Biochemist: The target is a LytTR family transcriptional regulator from Alkaliphilus serpentinus.

Target sequence: MSAKKEASKAKAIRKYPVRDDENIILIDPSEIIYLMAMEGDVFVITEMGKYKSTDSLNSWENNLDKDHFFRCHRGYIVNIERVEKIVPWFNSAYNLKLKEGKESIPVSRGAMKRLKKLLRF

Starting nanobody, numbered sequentially along the chain: QVQLQESGGGLVQAGGSLRLSCAASGTFFFVGTMGWYRQAPGKEREFVATIDDEGDTEYADSVKGRFTISRDNAKNTVYLQMNSLKPEDTAVYYCAVLAYFDGGDPTAKEYWGQGTQVTVSS

Backbone model:
Amino acid sequence: MSAKKEASKAKAIRKYPVRDDENIILIDPSEIIYLMAMEGDVFVITEMGKYKSTDSLNSWENNLDKDHFFRCHRGYIVNIERVEKIVPWFNSAYNLKLKEGKESIPVSRGAMKRLKKLLRF
Amino acid sequence: QVQLQESGGGLVQAGGSLRLSCAASGTFFFVGTMGWYRQAPGKEREFVATIDDEGDTEYADSVKGRFTISRDNAKNTVYLQMNSLKPEDTAVYYCAVLAYFDGGDPTAKEYWGQGTQVTVSS
Repeated sequence: MSAKKEASKAKAIRKYPVRDDENIILIDPSEIIYLMAMEGDVFVITEMGKYKSTDSLNSWENNLDKDHFFRCHRGYIVNIERVEKIVPWFNSAYNLKLKEGKESIPVSRGAMKRLKKLLRF
Repeated sequence: QVQLQESGGGLVQAGGSLRLSCAASGTFFFVGTMGWYRQAPGKEREFVATIDDEGDTEYADSVKGRFTISRDNAKNTVYLQMNSLKPEDTAVYYCAVLAYFDGGDPTAKEYWGQGTQVTVSS
């Protein structure tokens, strides 16, 4: 009994449009590693590449699954499943290190309080 | 890549005030957390205060109520207003800055000032 159930699931929005030059690429949110704001633009970093979005970080935050995506800084949203560790600097500044080890994503102090509650530590 | 210009140290009598400042300049994407640490002779460097780029602050217990950290994001400058100074506040004060570079492969790096002497006489 798969066709009708799969069609019923297809009514839910499962992909997000982003830009690759002139093309619109539809991405699955599981492909997203993080989002960042840079000089008035929003970029979506995925396993396949870096794409531009016309939506604000606030819009993305409202539309993404809050169980998987976290606004860690005014300029960043991270996929929590992609975070390897939380690294302190200066005893009070925090960065997220991603699972492939190179990115240092900032965490604001206010966001850190929310992250501690979310991850129960 | 990042240069820190500290100022405001000196000699002051107990009960007096000083204001430290530290300006960051260079080729960064943005300046994140800025702060002040201090080291008295024969002691380890200790935390004094920090402020992040959203304005949230933290203070060491020993300075709460006496010291105020603030920043001017347009100038990438952090300030430490030190009031009600005590002889035990005598130390070299270091500016600390966490700078972030290029969003395409974002990295962060700590920068430390050369230090400025604060001496509080009784």

Structural biologist: Every structure and outcome here is computed rather than measured.

Biochemist: Does changing the binder's glutamate 54 to aspartate, threonine 57 to tryptophan and tyrosine 100 to lysine tend to improve or spoil binding?

Structural biologist: It is predicted to spoil it badly. In CDR2, Glu54 hydrogen-bonds to target Arg74's backbone and Thr57 grazes target Arg109; in CDR3, Tyr100 meets target Asn95 and Pro106. The variant has no reliable placement, and no single substitution can be blamed.

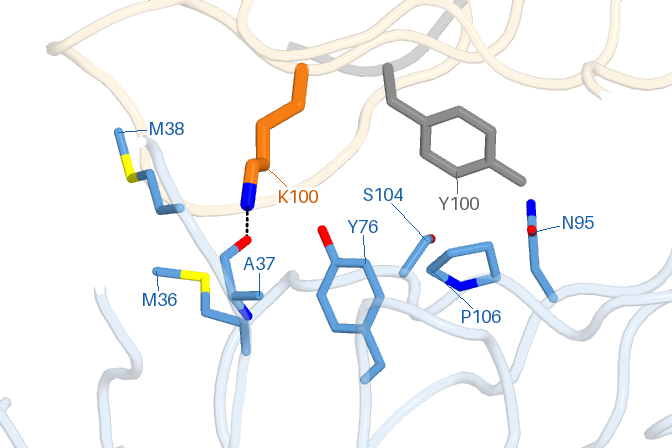
Tyrosine 100 to lysine near target Asn95 and Pro106, with the old side chain gray, the new orange and the target blue. These views use one predicted model apiece and draw its polar contacts as dashes; the text goes by what most predictions agree on, which may be fewer bonds.

Biochemist: Does glutamate 54 to aspartate alone make the binder stick better?

Structural biologist: No, predicted binding stays roughly level. The shorter acid trades the backbone hydrogen bond for a salt bridge with target Arg74, which plausibly compensates.

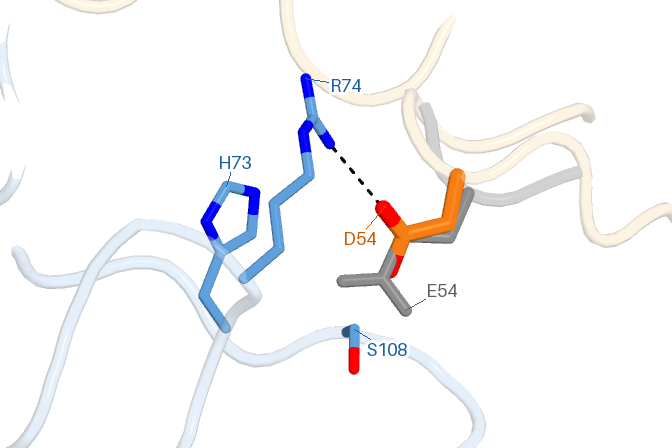
Glutamate 54 to aspartate near target Arg74.

Biochemist: Should I expect glutamate 54 to glutamine to leave binding intact?

Structural biologist: Expect a change for the worse. Neutral glutamine still touches target Arg74 but loses the hydrogen bond. Since either acid serves, negative charge probably matters beside this arginine.

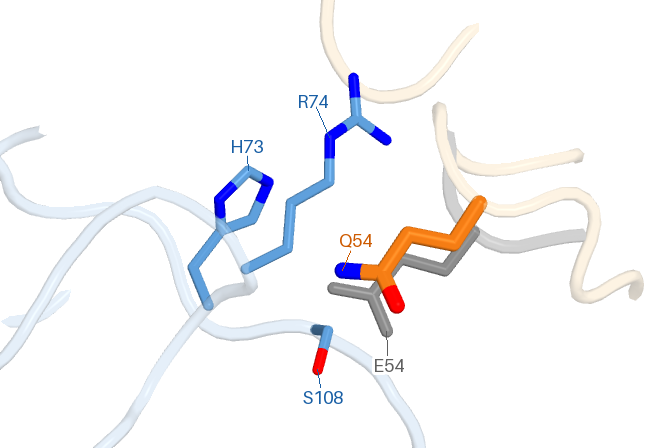
Glutamate 54 to glutamine near target Arg74.

Biochemist: Estimate whether phenylalanine 30 to valine, in CDR1, improves, impairs or maintains binding.

Structural biologist: It is predicted to impair it severely. The ring rests against target His73, and with valine the model finds no convincing complex. Valine may be too short to fill that space.

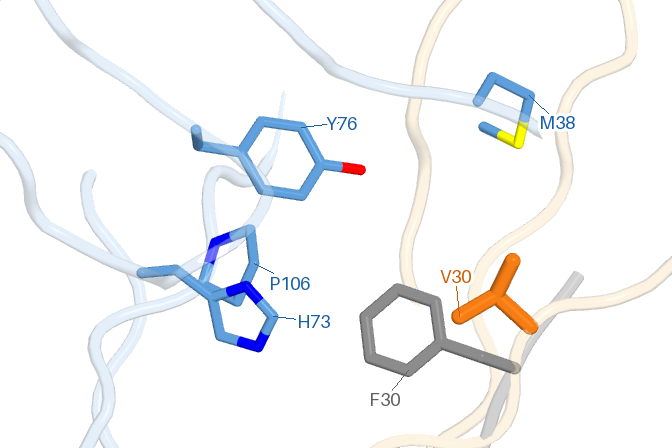
Phenylalanine 30 to valine near target His73 and Tyr76.

Biochemist: Should proline 106 to asparagine, in CDR3, bind worse than the working design?

Structural biologist: No, it is predicted to bind better, and becomes the working design. Proline touches target Glu103 and pairs backbones with target Ser104, whereas asparagine holds no lasting contact. Binder Asp102 now reaches target Met38, but the contacts hardly explain the gain.

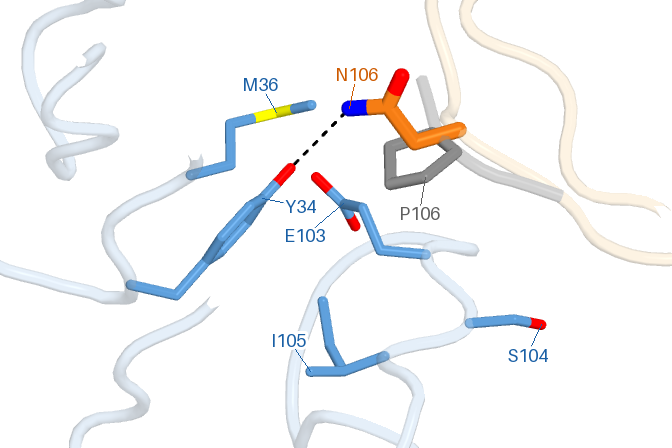
Proline 106 to asparagine near target Glu103 and Ser104.

Biochemist: Is the variant with glycine 32 to phenylalanine, in CDR1, a better binder?

Structural biologist: No, they are predicted to be on par, so glycine stays. The ring adds contacts with target His73, Pro106 and Ser108 where glycine has none, but binder Tyr100 loses target Asn95. These changes may cancel.

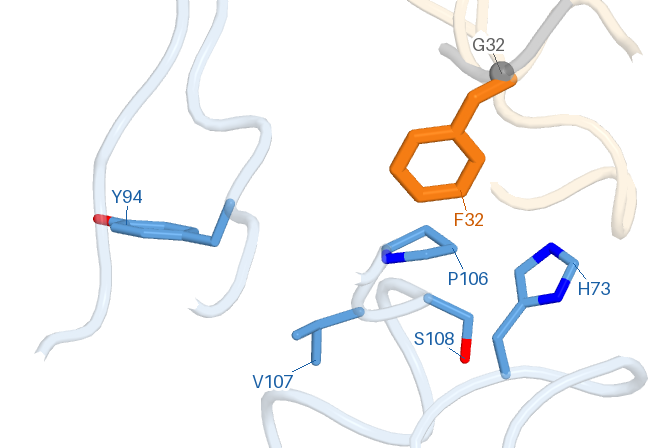
Glycine 32 to phenylalanine near target His73, Pro106 and Ser108.

Biochemist: Does aspartate 56 to serine, in CDR2, help or hurt?

Structural biologist: Neither, in the prediction. Both lie against target Arg109, and a hydrogen bond to target Gly110 gives way to one from serine's backbone to Arg109. The charge seems dispensable, though Asp56 stays.

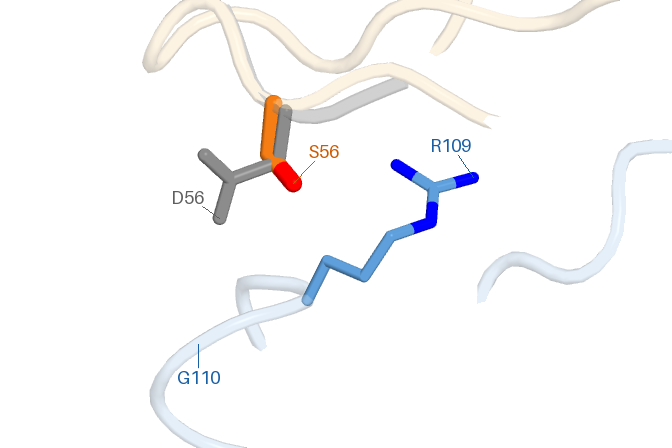
Aspartate 56 to serine near target Arg109 and Gly110.

Biochemist: Do aspartate 52 to glutamate, leucine 98 to glycine and aspartate 105 to isoleucine together strengthen binding?

Structural biologist: Yes, predicted binding improves, and all three enter the working design. In CDR2, the longer Glu52 keeps the hydrogen bond to target Arg109's backbone and adds packing. In CDR3, Gly98 largely withdraws from target Trp89 and Phe90, while binder Tyr100 gains Trp89. Ile105 lies against target Lys102 and Glu103, where aspartate only brushed the lysine. The credit cannot be divided.

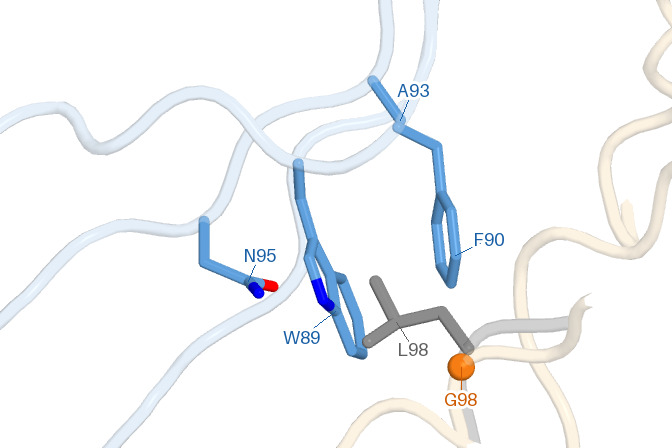
Leucine 98 to glycine near target Trp89 and Phe90.

Biochemist: Would phenylalanine 29 to tyrosine, glycine 98 to methionine and tyrosine 100 to leucine change binding?

Structural biologist: Yes, much for the worse in the model, which cannot place the variant reliably. CDR1's Phe29 normally covers target Met36 and Met38, Gly98 skims target Trp89, and Tyr100 spans target Trp89, Asn95 and Pro106. An added hydroxyl, extra bulk or a lost ring could each be responsible.

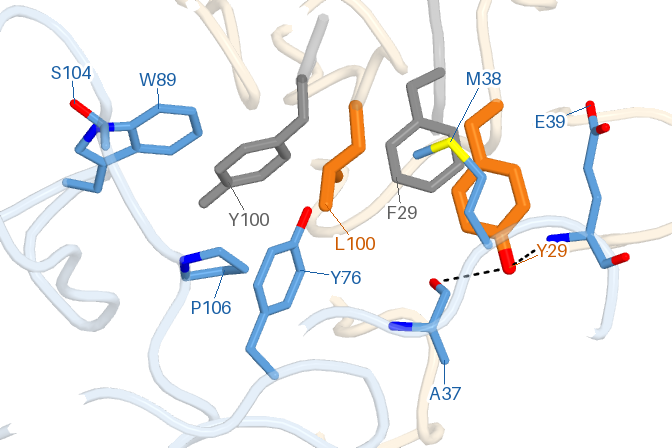
Phenylalanine 29 to tyrosine and tyrosine 100 to leucine near target Met38, Trp89 and Pro106.

Biochemist: What is your estimate for glycine 98 to leucine, isoleucine 105 to proline and alanine 108 to glycine, all in CDR3?

Structural biologist: They are expected to impair binding greatly. Leu98 regains target Trp89, but Gly108 loses alanine's contact with it, and Pro105 gives up most of the packing against target Lys102 and Glu103. Proline and glycine could also reshape the loop; the effects are inseparable.

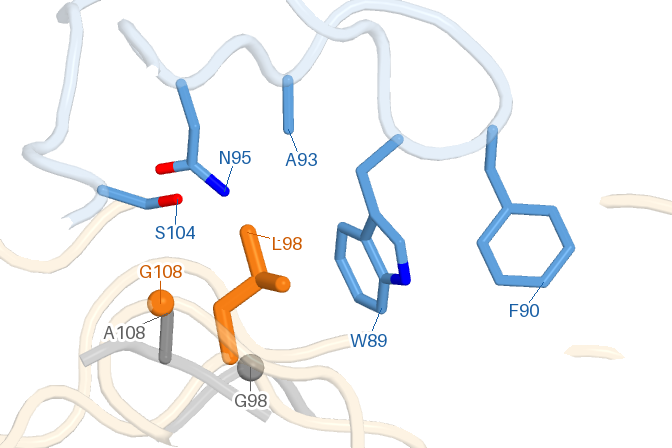
Glycine 98 to leucine and alanine 108 to glycine near target Trp89 and Phe90.

Biochemist: Should threonine 107 to isoleucine bind worse than the working design?

Structural biologist: No, the prediction is about the same, and threonine stays. Either residue only skims target Lys102 and Ser104, so this CDR3 position seems peripheral.

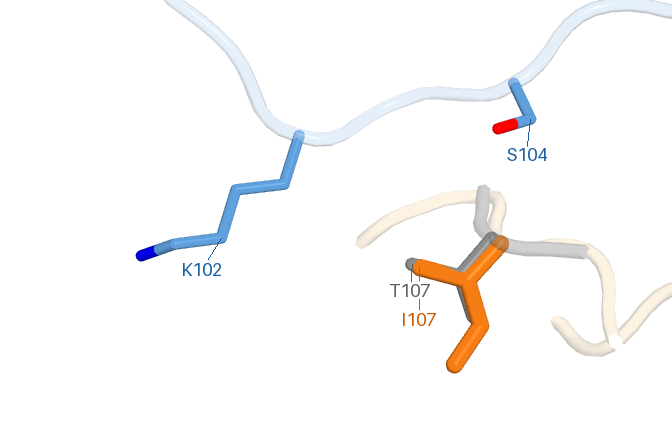
Threonine 107 to isoleucine near target Lys102 and Ser104.

Biochemist: Do glycine 98 to threonine, isoleucine 105 to glutamine and asparagine 106 to isoleucine make a better binder?

Structural biologist: No, a far poorer one is predicted. Thr98 hydrogen-bonds to target Trp89, but binder Tyr100 loses that tryptophan, and Gln105 keeps target Glu103 without Lys102. In the working design, Asn106 now hydrogen-bonds to target Tyr76; isoleucine cannot, and touches target Met36 instead. Any of these might contribute.

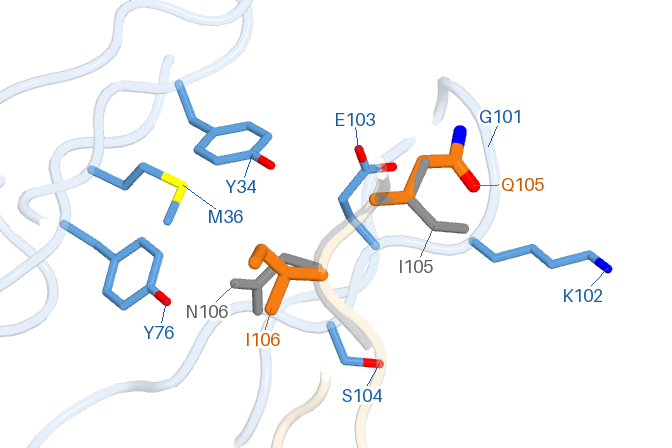
Asparagine 106 to isoleucine and isoleucine 105 to glutamine near target Tyr76, Lys102 and Glu103.

Biochemist: Does phenylalanine 30 to leucine tend to improve or spoil binding?

Structural biologist: It spoils it in the model. Leucine leaves target His73 and Tyr76 for target Pro106, and binder Phe29 slips off target Met36 and Met38. Taken with valine, this suggests the site prefers a broad aromatic ring.

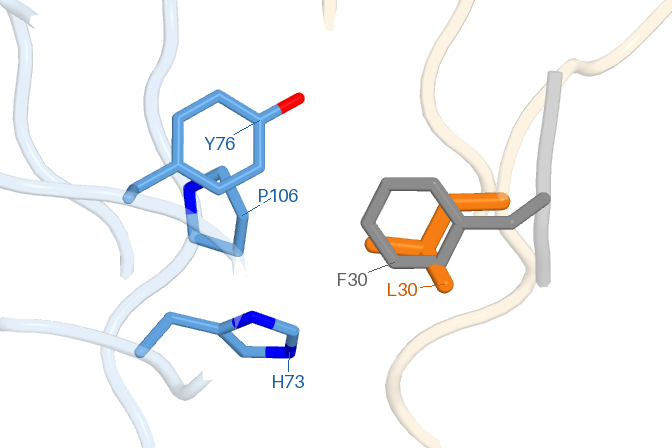
Phenylalanine 30 to leucine near target His73, Tyr76 and Pro106.

Biochemist: Does glycine 98 to proline make it stick better?

Structural biologist: No, predicted binding is much worse. Proline makes fuller contact with target Trp89, but the binder shifts, losing hydrogen bonds from its Tyr37 and Glu58 to target Asn91. Added bulk or backbone rigidity may disturb the fit.

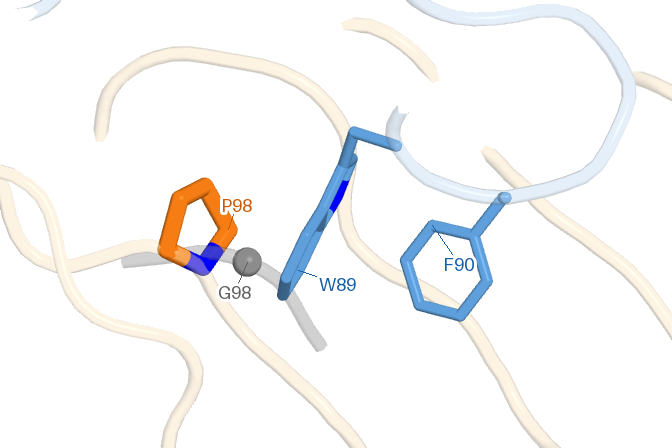
Glycine 98 to proline near target Trp89 and Phe90.

Biochemist: Should tyrosine 100 to isoleucine leave binding intact?

Structural biologist: It is expected to weaken it sharply. Isoleucine keeps target Trp89 but loses target Pro106 and the hydrogen bond to target Asn95. It probably lacks the reach to bridge that surface.

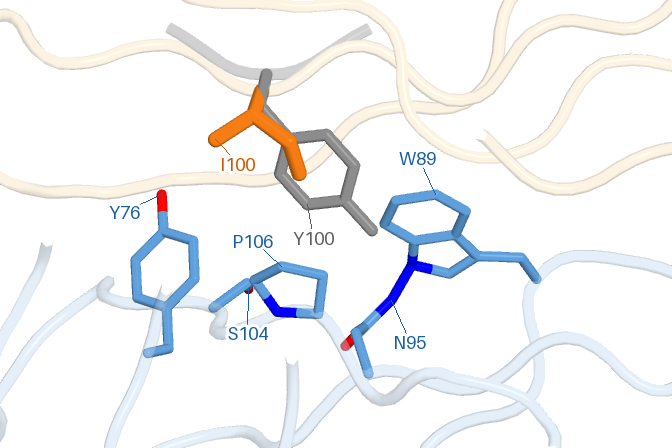
Tyrosine 100 to isoleucine near target Trp89, Asn95 and Pro106.

Biochemist: How do you rate glycine 32 to phenylalanine in the present working design?

Structural biologist: It is predicted to improve binding, and is carried forward. The ring again meets target His73, Pro106 and Ser108, and this time Trp89 too. Binder Thr33 and Tyr37 gain hydrogen bonds to target Asn91, while binder Glu58 loses one. Perhaps Gly98 leaves room that leucine occupied earlier, though positions 52 and 105 have also changed.

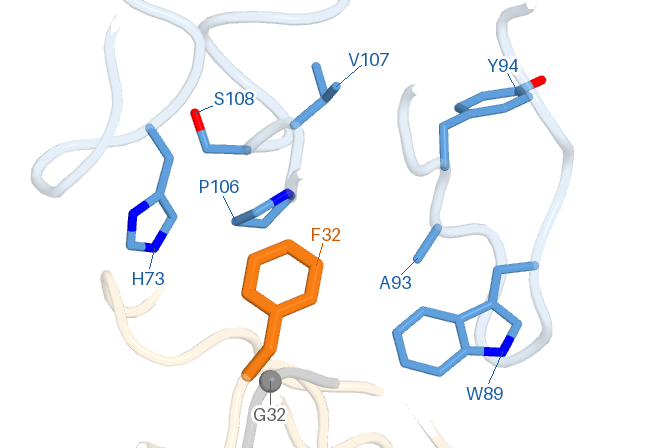
Glycine 32 to phenylalanine near target His73, Trp89, Pro106 and Ser108.

Biochemist: Should tyrosine 111 to isoleucine, in CDR3, bind worse than the working design?

Structural biologist: Yes, far worse by prediction, so tyrosine stays. Both residues merely brush target Phe90, which does not explain the drop. Binder Thr33 and Tyr37 lose hydrogen bonds to target Asn91, so tyrosine may support the binder's shape indirectly.

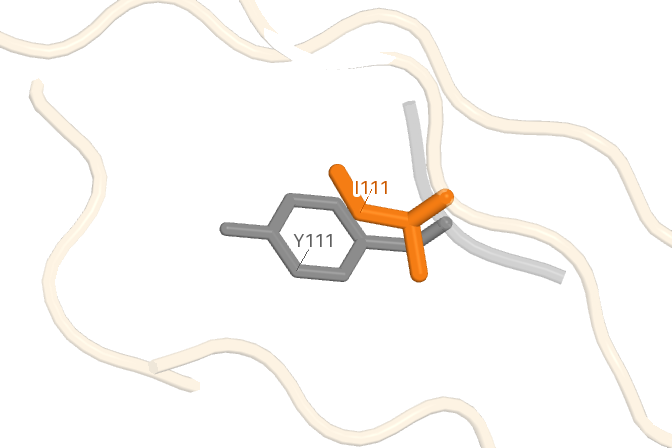
Tyrosine 111 to isoleucine, with no target residue close enough to draw.

Biochemist: Which design comes out best overall?

Structural biologist: The one carrying Phe32, Glu52, Gly98, Ile105 and Asn106. It is predicted to bind far better than the start, with a confidently modelled interface.

Final sequence: QVQLQESGGGLVQAGGSLRLSCAASGTFFFVFTMGWYRQAPGKEREFVATIEDEGDTEYADSVKGRFTISRDNAKNTVYLQMNSLKPEDTAVYYCAVGAYFDGGINTAKEYWGQGTQVTVSS

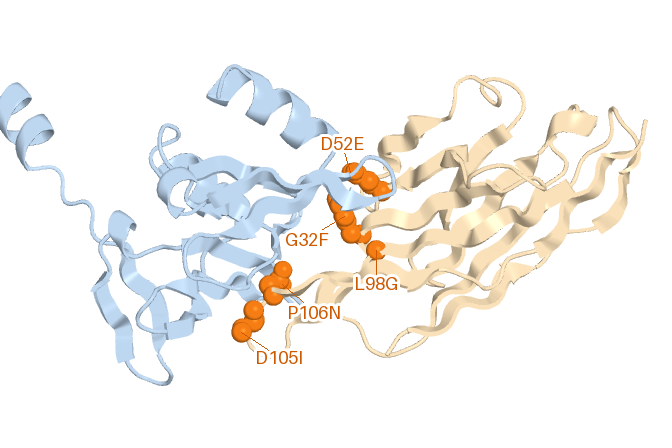
The final complex, with the target pale blue, the binder pale orange and side chains differing from the start as orange spheres.

Biochemist: What does this target want from a binder?

Structural biologist: The predictions favor aromatic rings at binder positions 30, 32 and 100, covering target His73, Tyr76, Trp89 and Pro106, although the gain from Phe32 depends on the surrounding sequence. Phe29 covers the target's Met36 and Met38. They also favor an acid at 54 beside target Arg74, while binder Glu52 and Glu58 pair with target Arg109.

In CDR3, the favored combination is small Gly98, hydrophobic Ile105 against target Lys102 and Glu103, and polar Asn106 bonding to target Tyr76. Binder Thr33 and Tyr37 hold target Asn91, and binder Trp112 meets target Phe90. Positions 56 and 107 tolerate the substitutions tried.

The predictions argue against aliphatic replacements at 30, 100 or 111, a neutral amide at 54, and proline at 98.